Side-chain changes in a nanobody against an endonuclease from Euryarchaeota

Target endonuclease: MKLTGLSNFVILKGEKLSKNRKICDHVIFIGNDRTIIVIVEFKSRNARPSEIEKKFTNCSTAALDILEKCDSPQYEFYHIVIVRNWRPHEYRKIVNMSLAIRGKRYPIIPLAKEVSLSDVLSRFQY

Starting nanobody (numbered sequentially along the chain): QVQLVESGGGLVQAGGSLRLSCAASGLTISIYNMGWFRQAPGKEREFVAAISRDGRTDYADSVKGRFTISRDNSKNTQYLQMNSLKPEDTAVYYCAANPFRPTRSERKYQYWGQGTQVTVSS

Predicted starting complex, target first:
């Protein structure tokens, strides 16, 4: 399935990248001149900031291990957590967090319950 | 709670200048792409300017050369310097934050201010 404006992407379940760690639900690789890596976590409730941070760090590290095998192209990360029922205090903490991955800091992007994986992909179409 | 608060709007004569400020709280602007949009009466909201988290700027053709976007990370505040103002610049100006790729598309901007009125008299 292709989205308008996206020609090459791969969606992997996080469990395919690592079996023995806290890991995210999905990793999306979008290919062009640089690789866009979208890390996605779905939660129904209780989006604990420390748990999200650990899952996203582990997933990001695993994704980069894959890219190392492909001659480490230029990349950029997006870290998205989608929660059915956000607790206000968890939302506030997530918005103020950043992840340090290989010396660069990334925000965590909280999204609402109506957002599907295809909605996430559409955020990156041209 | 995320707050983006615009200030510095007002009434100014054509050819004049204004500087808008957007003070952010509850989010750290240095890790976001920041933008300005405007909405004139009876029109759709349109892109004005953006500054990416790595400092690159983008401007709508209608304001290029006249407007300058900047930010001060230590004050968690972005600015829009507006020079050579024209009556067609009259609008409510909105500060916005985008955690995604740099873009002119308002639907990618997740956090928004309440807006500040700019009125340019002829």
């Amino acid at each position: 399935m292709k989205l308008t404006g996206l020609s090459n992407f791969v969606i992997l379940k996080g469990e395919k990248l690592s079996k023995n760690r806290k890991i995210c639900d999905h990793v999306i690789f979008i290919g062009n001149d640089r690789t866009i890596i979208v890390i996605v976590e779905f939660k129904s409730r209780n989006a604990r900031p420390s748990e999200i941070e650990k899952k996203f760090t582990n997933c990001s590290t695993a994704a980069l291990d894959i890219l190392e095998k492909c001659d480490s192209p230029q990349y950029e990360f997006y870290h998205i957590v989608i929660v059915r029922n956000w607790r206000p205090h968890e939302y506030r903490k997530i918005v103020n967090m950043s992840l340090a991955i290989r010396g660069k800091r990334y925000p965590i992007i909280p999204l609402a319950k109506e957002v599907s994986l295809s909605d996430v992909l559409s955020r990156f179409q041209y | 709670q995320v707050q983006l608060v615009e200030s510095g709007g007002g009434l100014v004569q054509a050819g004049g200048s204004l500087r808008l400020s957007c003070a952010a709280s509850g989010l750290t602007i240095s890790i976001y792409n920041m933008g300005w949009f405007r909405q004139a009466p009876g029109k759709e909201r349109e892109f004005v300017a953006a500054i990416s988290r790595d400092g690159r700027t983008d401007y709508a053709d209608s304001v290029k050369g006249r407007f300058t976007i900047s930010r001060d990370n230590s004050k968690n505040t972005q600015y829009l310097q507006m020079n050579s103002l024209k009556p067609e610049d009259t609008a409510v100006y909105y500060c916005a934050a985008n955690p995604f790729r740099p873009t002119r598309s308002e639907r990618k901007y997740q956090y928004w201010g309440q807006g500040t009125q700019v009125t340019v008299s002829s």

All structures and effects described here are computed predictions, and none has been checked by experiment.

Design 1. R101V changes a CDR3 arginine that packs against target I36 and Y78 and forms a salt bridge with E76. Predicted binding is essentially unchanged from the parent, the best design so far and here the starting nanobody. The valine rests on target Y78 and F124, while binder R53 pairs with E76 and binder I31 reaches target R105. These contacts may offset those lost. The change is not kept.

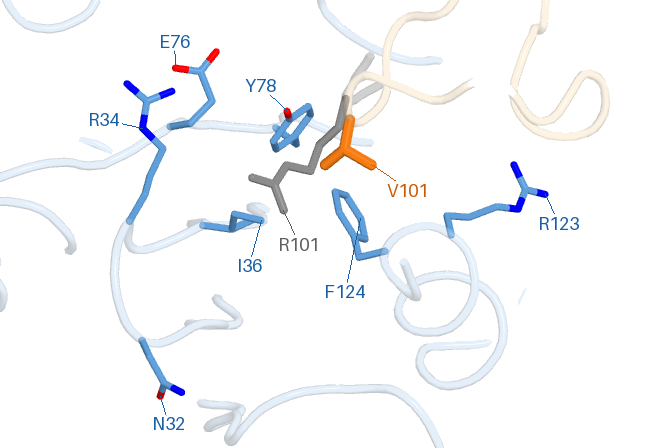
R101V near target I36, E76, Y78 and F124, with the old side chain in gray, the new one in orange and target residues in blue. Here and below, any dashes link polar atoms that lie close in one sampled model; the text goes by what most predictions agree on, which may be fewer bonds.

Design 2. F100W enlarges the CDR3 ring that lies against target I109 and R123. The change is predicted to be neutral and is set aside. Tryptophan keeps those partners and also touches target I80, L111 and F124. This largely hydrophobic site appears to have room for a bigger ring without rewarding it.

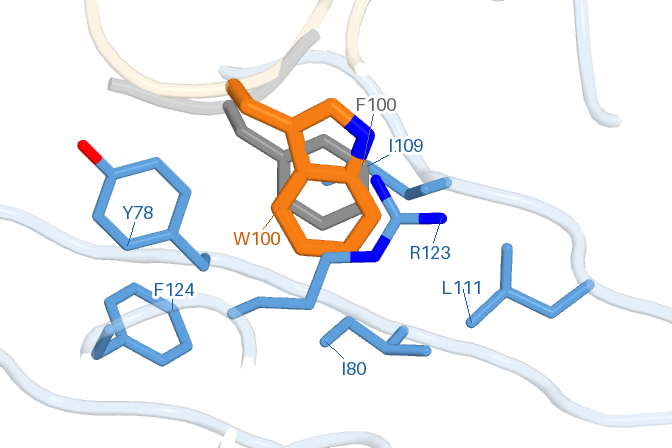
F100W among target I80, I109, L111, R123 and F124.

Design 3. P99Y, F100Q and K108W alter CDR3 together. In the parent, P99 touches target I109, F100 touches I109 and R123, and K108 lies along R123 and hydrogen-bonds to its backbone. The calculation strongly disfavors the combination, which yields no reliable bound structure and is dropped. Losing the proline's rigidity or placing a polar amide against hydrophobic surface could be responsible, but the changes cannot be separated here.

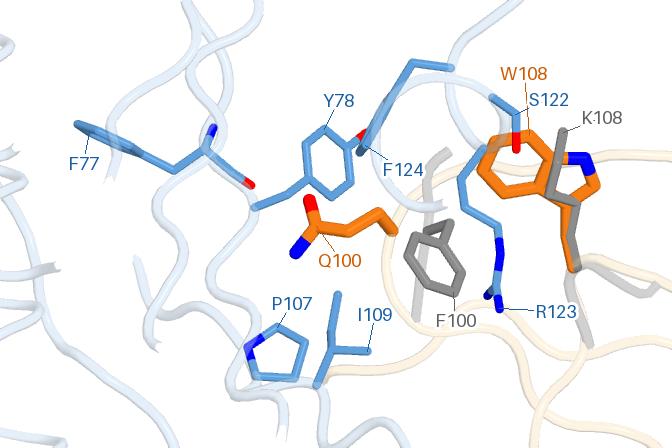
F100Q and K108W overlaid on the parent's pose, near target I109, S122, R123 and F124.

Design 4. G26T and Y32E both fall in CDR1. The backbone of G26 hydrogen-bonds to N96 in a target helix, while Y32 bonds to the backbone of target V95 and packs against P107. Together they are predicted to destabilize the complex severely, and no placement of the nanobody is convincing. Threonine may not adopt the backbone shape that glycine allows, and glutamate replaces a packing ring with a charge. Either could be at fault, and neither is kept.

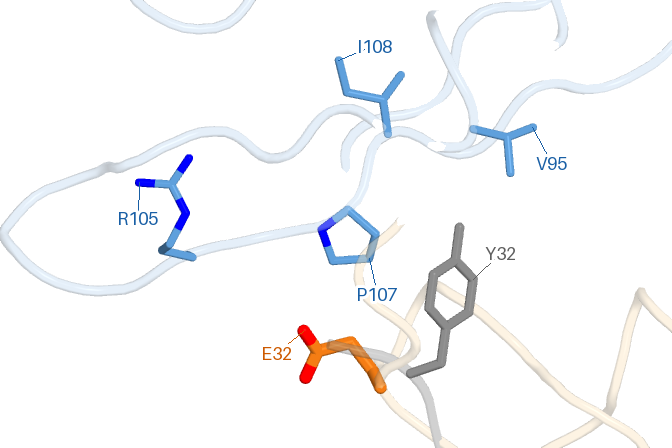
Y32E overlaid on the parent's pose, near target V95, R105 and P107.

Design 5. I31F in CDR1 is combined with K108Y and Y111F in CDR3. Beforehand, I31 touches target P107, K108 packs on R123 and bonds to its backbone, and Y111 rests on V95. Predicted binding is improved, and this design becomes the parent. F31 covers target S98 as well as P107, Y108 stays against R123 and bonds to the S122 backbone, and F111 remains on V95. Binder R101 also gains contact with target Y126. Broader aromatic packing is a plausible reason, although no single change can be credited.

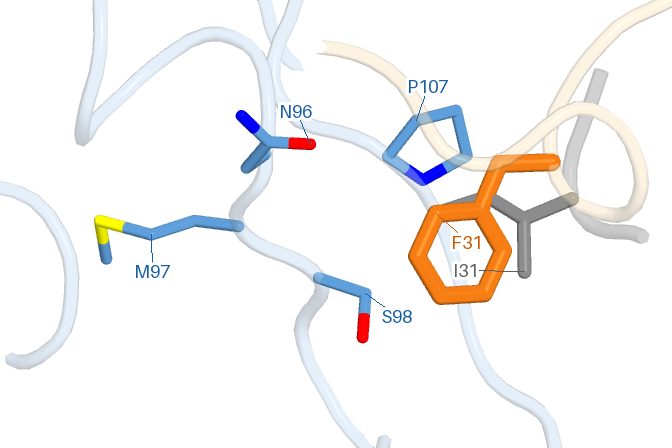
I31F beside target N96, M97, S98 and P107.

Design 6. R53K shortens a CDR2 side chain that, in the current parent, forms a salt bridge with target E76. The change is predicted to be beneficial and is carried forward. In this model the lysine only grazes target Y78, and binder Y32 loses its hydrogen bond to the V95 backbone. The positive charge is preserved, but the contacts do not explain the gain.

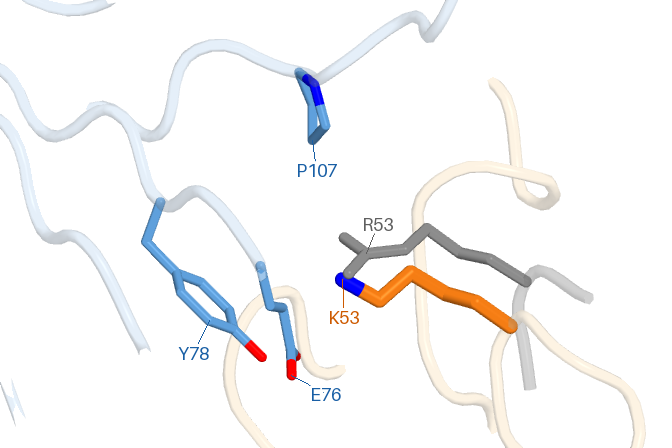
R53K near target E76, Y78 and P107.

Design 7. F31W and K53F put larger rings in CDR1 and CDR2. The parent's F31 lies across the target strand residues S98, R105 and P107, and K53 makes only glancing contact with Y78. The pair is predicted to be highly deleterious, leaving the binding arrangement unresolved, and is discarded. Tryptophan might crowd the strands, or phenylalanine might be poorly suited to a position near the acidic target E76.

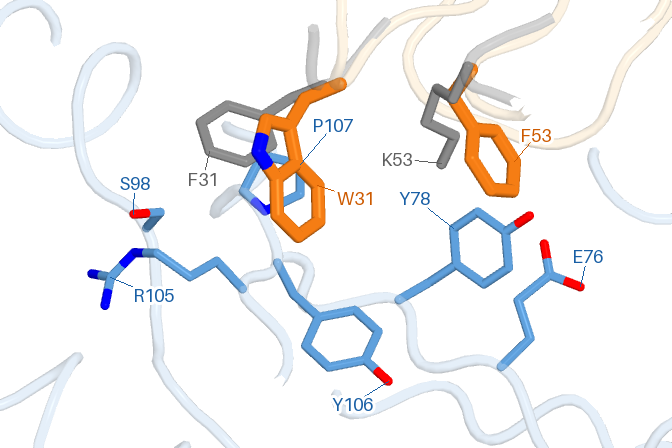
F31W and K53F overlaid on the parent's pose, near target E76, Y78, S98, R105 and P107.

Design 8. K53Y replaces only the CDR2 lysine that brushes target Y78. Predicted binding is sharply reduced, with no dependable model of the complex, so lysine stays. Both aromatic residues tried here remove a flexible, positively charged side chain near target E76, which suggests that charge or shape matters despite the sparse contact. The change at position 53 may therefore be enough to account for design 7.

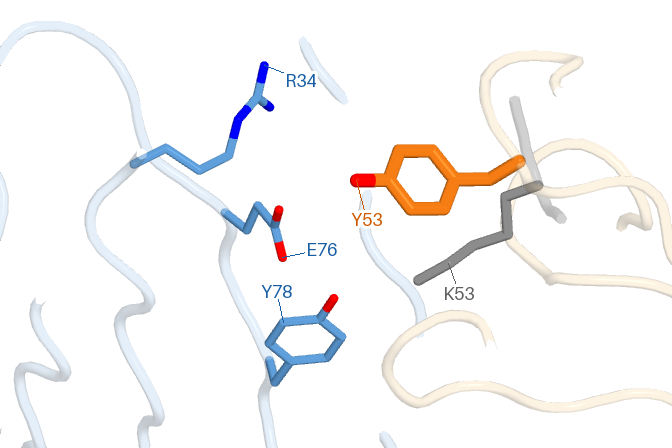
K53Y near target R34, E76 and Y78.

Design 9. F31M exchanges the CDR1 ring on target S98, R105 and P107 for a flexible hydrophobic chain. The calculation neither favors nor disfavors it, and the parent is retained. Methionine still packs against S98 and P107 but not R105. Nonpolar coverage of this strand surface seems sufficient, without any strict need for a ring.

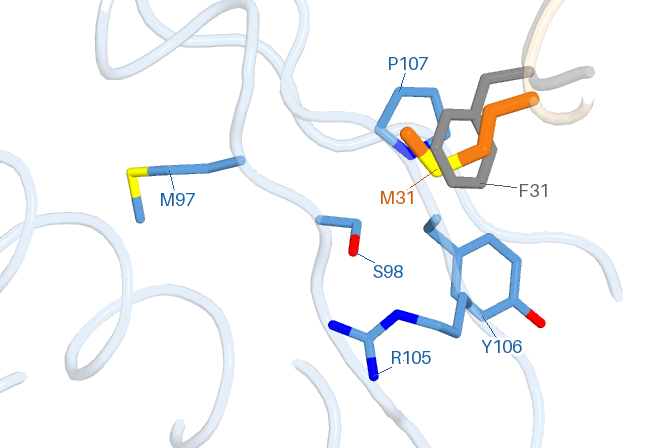
F31M beside target S98, R105 and P107.

Design 10. F100K introduces a positive charge in CDR3, where the parent's ring now contacts target I109, L111, R123 and F124. It is strongly disfavored by the calculation and is rejected. No credible bound arrangement emerges. A lysine here would probably have to shed water among hydrophobic side chains while sitting close to the like charge of R123.

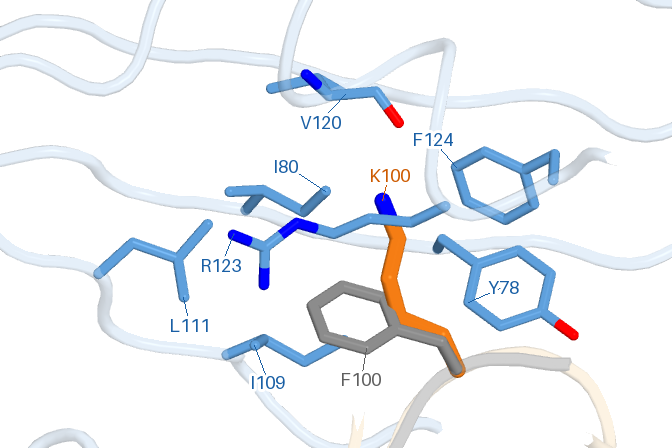
F100K overlaid on the parent's pose, among target I80, I109, L111, R123 and F124.

Design 11. P99S replaces the CDR3 proline that rests on target I109. A large loss of predicted binding follows, the nanobody can no longer be placed with confidence, and proline is retained. Serine is both more polar and more flexible, so the proline may supply a nonpolar contact while also holding the loop in shape for the neighboring F100.

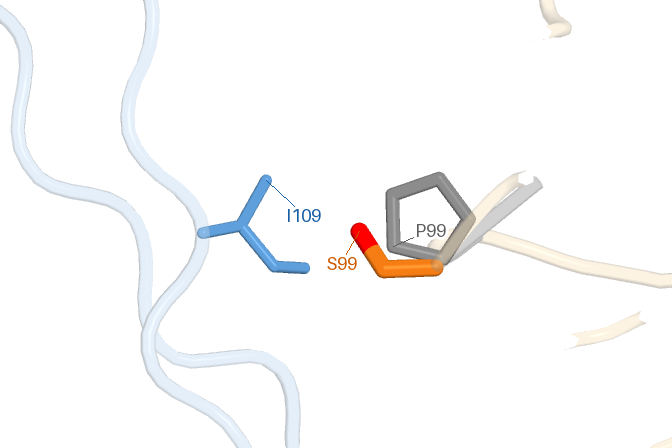
P99S overlaid on the parent's pose, beside target I109.

Design 12. F100L is paired with F111Y, which restores the starting tyrosine. In the parent's CDR3, F100 packs against target I109, L111, R123 and F124, and F111 against V95. The combination is predicted to destabilize the complex and is not adopted. Leucine touches target Y78, I80, I109 and R123 but misses L111 and F124. The tyrosine keeps V95 and both packs against and hydrogen-bonds to target Y91. Elsewhere, binder F31 loses target R105 and binder Y108 loses its bond to the S122 backbone. Poorer filling at position 100 is a likely cause, though it is not isolated.

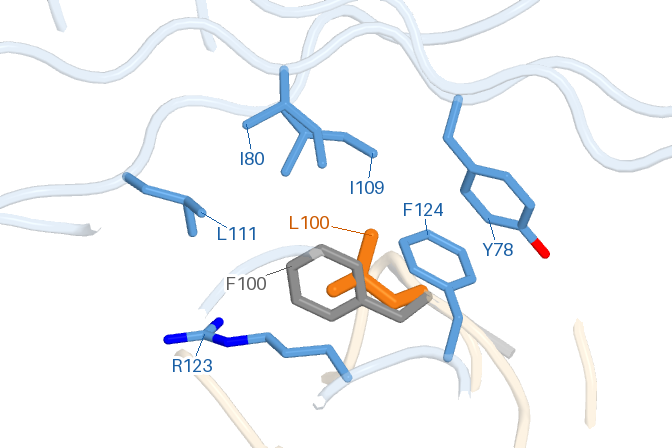
F100L among target Y78, I80, I109, L111, R123 and F124.

Design 13. F100M, made alone, puts a flexible chain in place of the CDR3 ring that meets target I109, L111, R123 and F124. Predicted binding is reduced, and the parent stands. Like leucine, methionine contacts Y78, I80, I109 and R123 while leaving L111 and F124 uncovered. Hydrophobicity alone appears insufficient, since phenylalanine and tryptophan, which reach those residues, fare better.

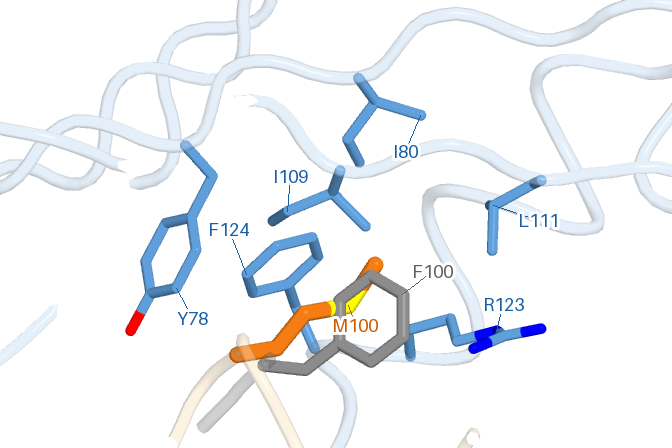
F100M among target Y78, I80, I109, L111, R123 and F124.

Design 14. F100N places a small, neutral amide at the same site against target I109, L111, R123 and F124. The effect is predicted to be severely deleterious, with no trustworthy structure for the complex, and phenylalanine is kept. Asparagine probably neither fills the space nor finds partners for its polar group. Taken with the lysine result, this suggests that polarity is costly here even without a charge.

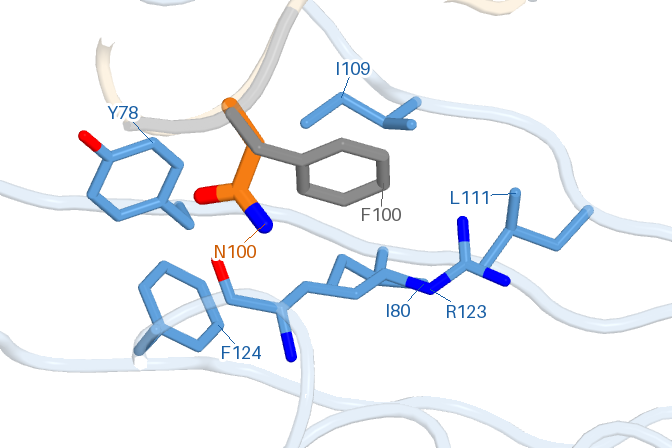
F100N overlaid on the parent's pose, among target I80, I109, L111, R123 and F124.

Design 15. R101D reverses the charge of a CDR3 residue that, in this parent, packs against target I36 and F124. Predicted binding stays about the same, so the change is not carried forward. Aspartate keeps F124, forms a backbone-to-backbone hydrogen bond with target R123 and bonds to the Q125 backbone. Binder Y108 shifts its hydrogen bond from the backbone of target S122 to the side chain. As with valine in design 1, the arginine's charge seems dispensable.

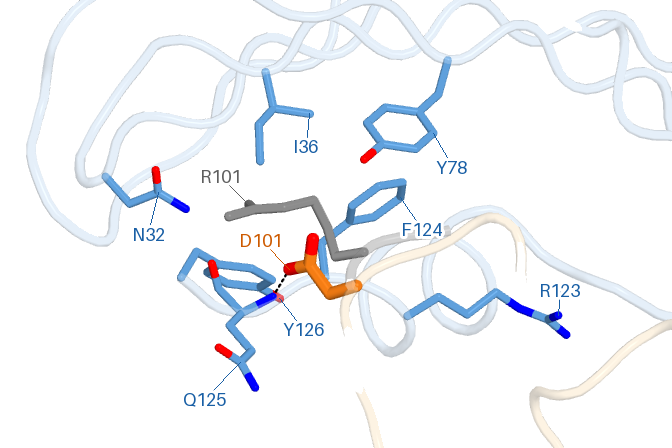
R101D near target I36, R123, F124 and Q125.

Design 16. R101I substitutes a branched hydrophobic residue for the same arginine on target I36 and F124. The calculation favors the change, and this design becomes the parent. Isoleucine packs against F124 and Y126 at the target's C-terminal end, and binder Y108 again bonds to the S122 side chain. Nonpolar contact with both rings may explain the gain. Valine, neutral in an earlier parent, is shorter and does not reach Y126.

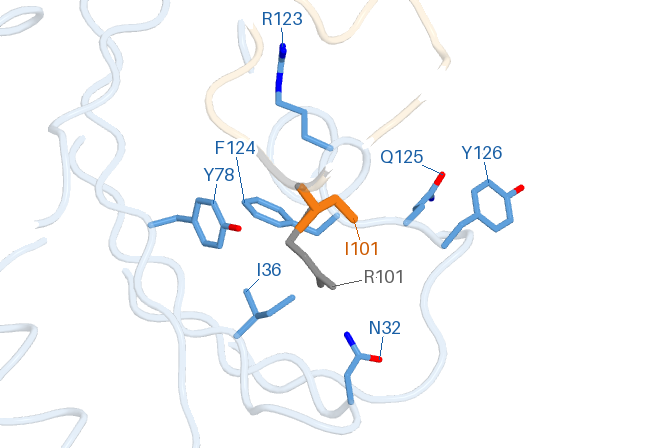
R101I near target I36, F124 and Y126.

Design 17. L27F in CDR1 is combined with F111Y in CDR3. The parent's L27 makes marginal contact with target N96, and F111 packs against V95 in the same helix. The pair is predicted to stabilize the complex, and both changes are kept. F27 only skims V95 and N96, Y111 trades its packing on V95 for a hydrogen bond to target Y91, and binder F100 adds contact with target I80. The new bond may help, but it also forms in the disfavored design 12, and neither change is tested alone.

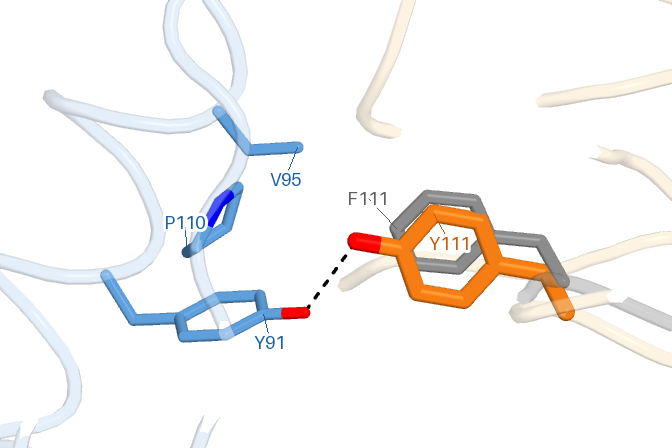
F111Y near target Y91, V95 and P110.

Design 17 is the best overall. It differs from the start by L27F, I31F, R53K, R101I and K108Y, with position 111 back at tyrosine. Its predicted binding is greatly improved, and its interface is modelled with confidence.

Final nanobody: QVQLVESGGGLVQAGGSLRLSCAASGFTISFYNMGWFRQAPGKEREFVAAISKDGRTDYADSVKGRFTISRDNSKNTQYLQMNSLKPEDTAVYYCAANPFIPTRSERYYQYWGQGTQVTVSS

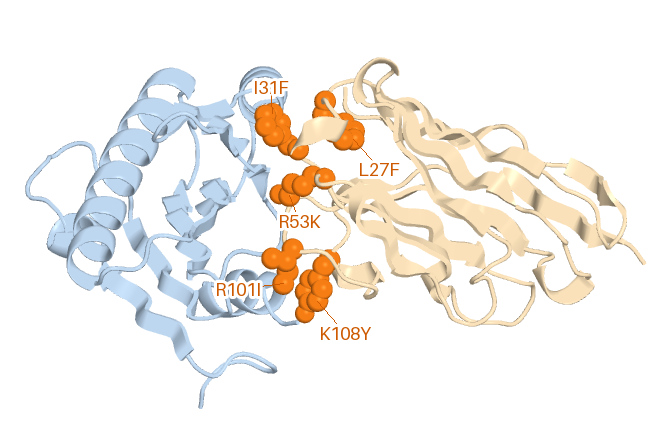
The whole final complex, with the target in pale blue, the nanobody in pale orange and side chains that differ from the start as orange spheres.

The predictions favor an interface centered on CDR3. Binder position 100 calls for an aromatic ring, phenylalanine or tryptophan, against target I80, I109, L111, R123 and F124. It is best flanked by proline at 99, resting on target I109, and isoleucine at 101, on target F124 and Y126. At binder position 31, phenylalanine or methionine suits the strand surface around target S98 and P107. Lysine is preferred at 53, and in the final model it forms a salt bridge with target E76.

The other contacts are less well separated. Binder Y108 packs against target S122 and R123 and hydrogen-bonds to S122, binder Q110 bonds to the backbone of target P110, and binder Y111 bonds to target Y91. Framework V2 and the backbone of G26 meet target V95 and N96, respectively.

The calculations argue most strongly against polar or charged residues at binder position 100, serine at 99, aromatic residues at 53, and G26T combined with Y32E. Leucine or methionine at 100 carries a smaller but clear predicted cost.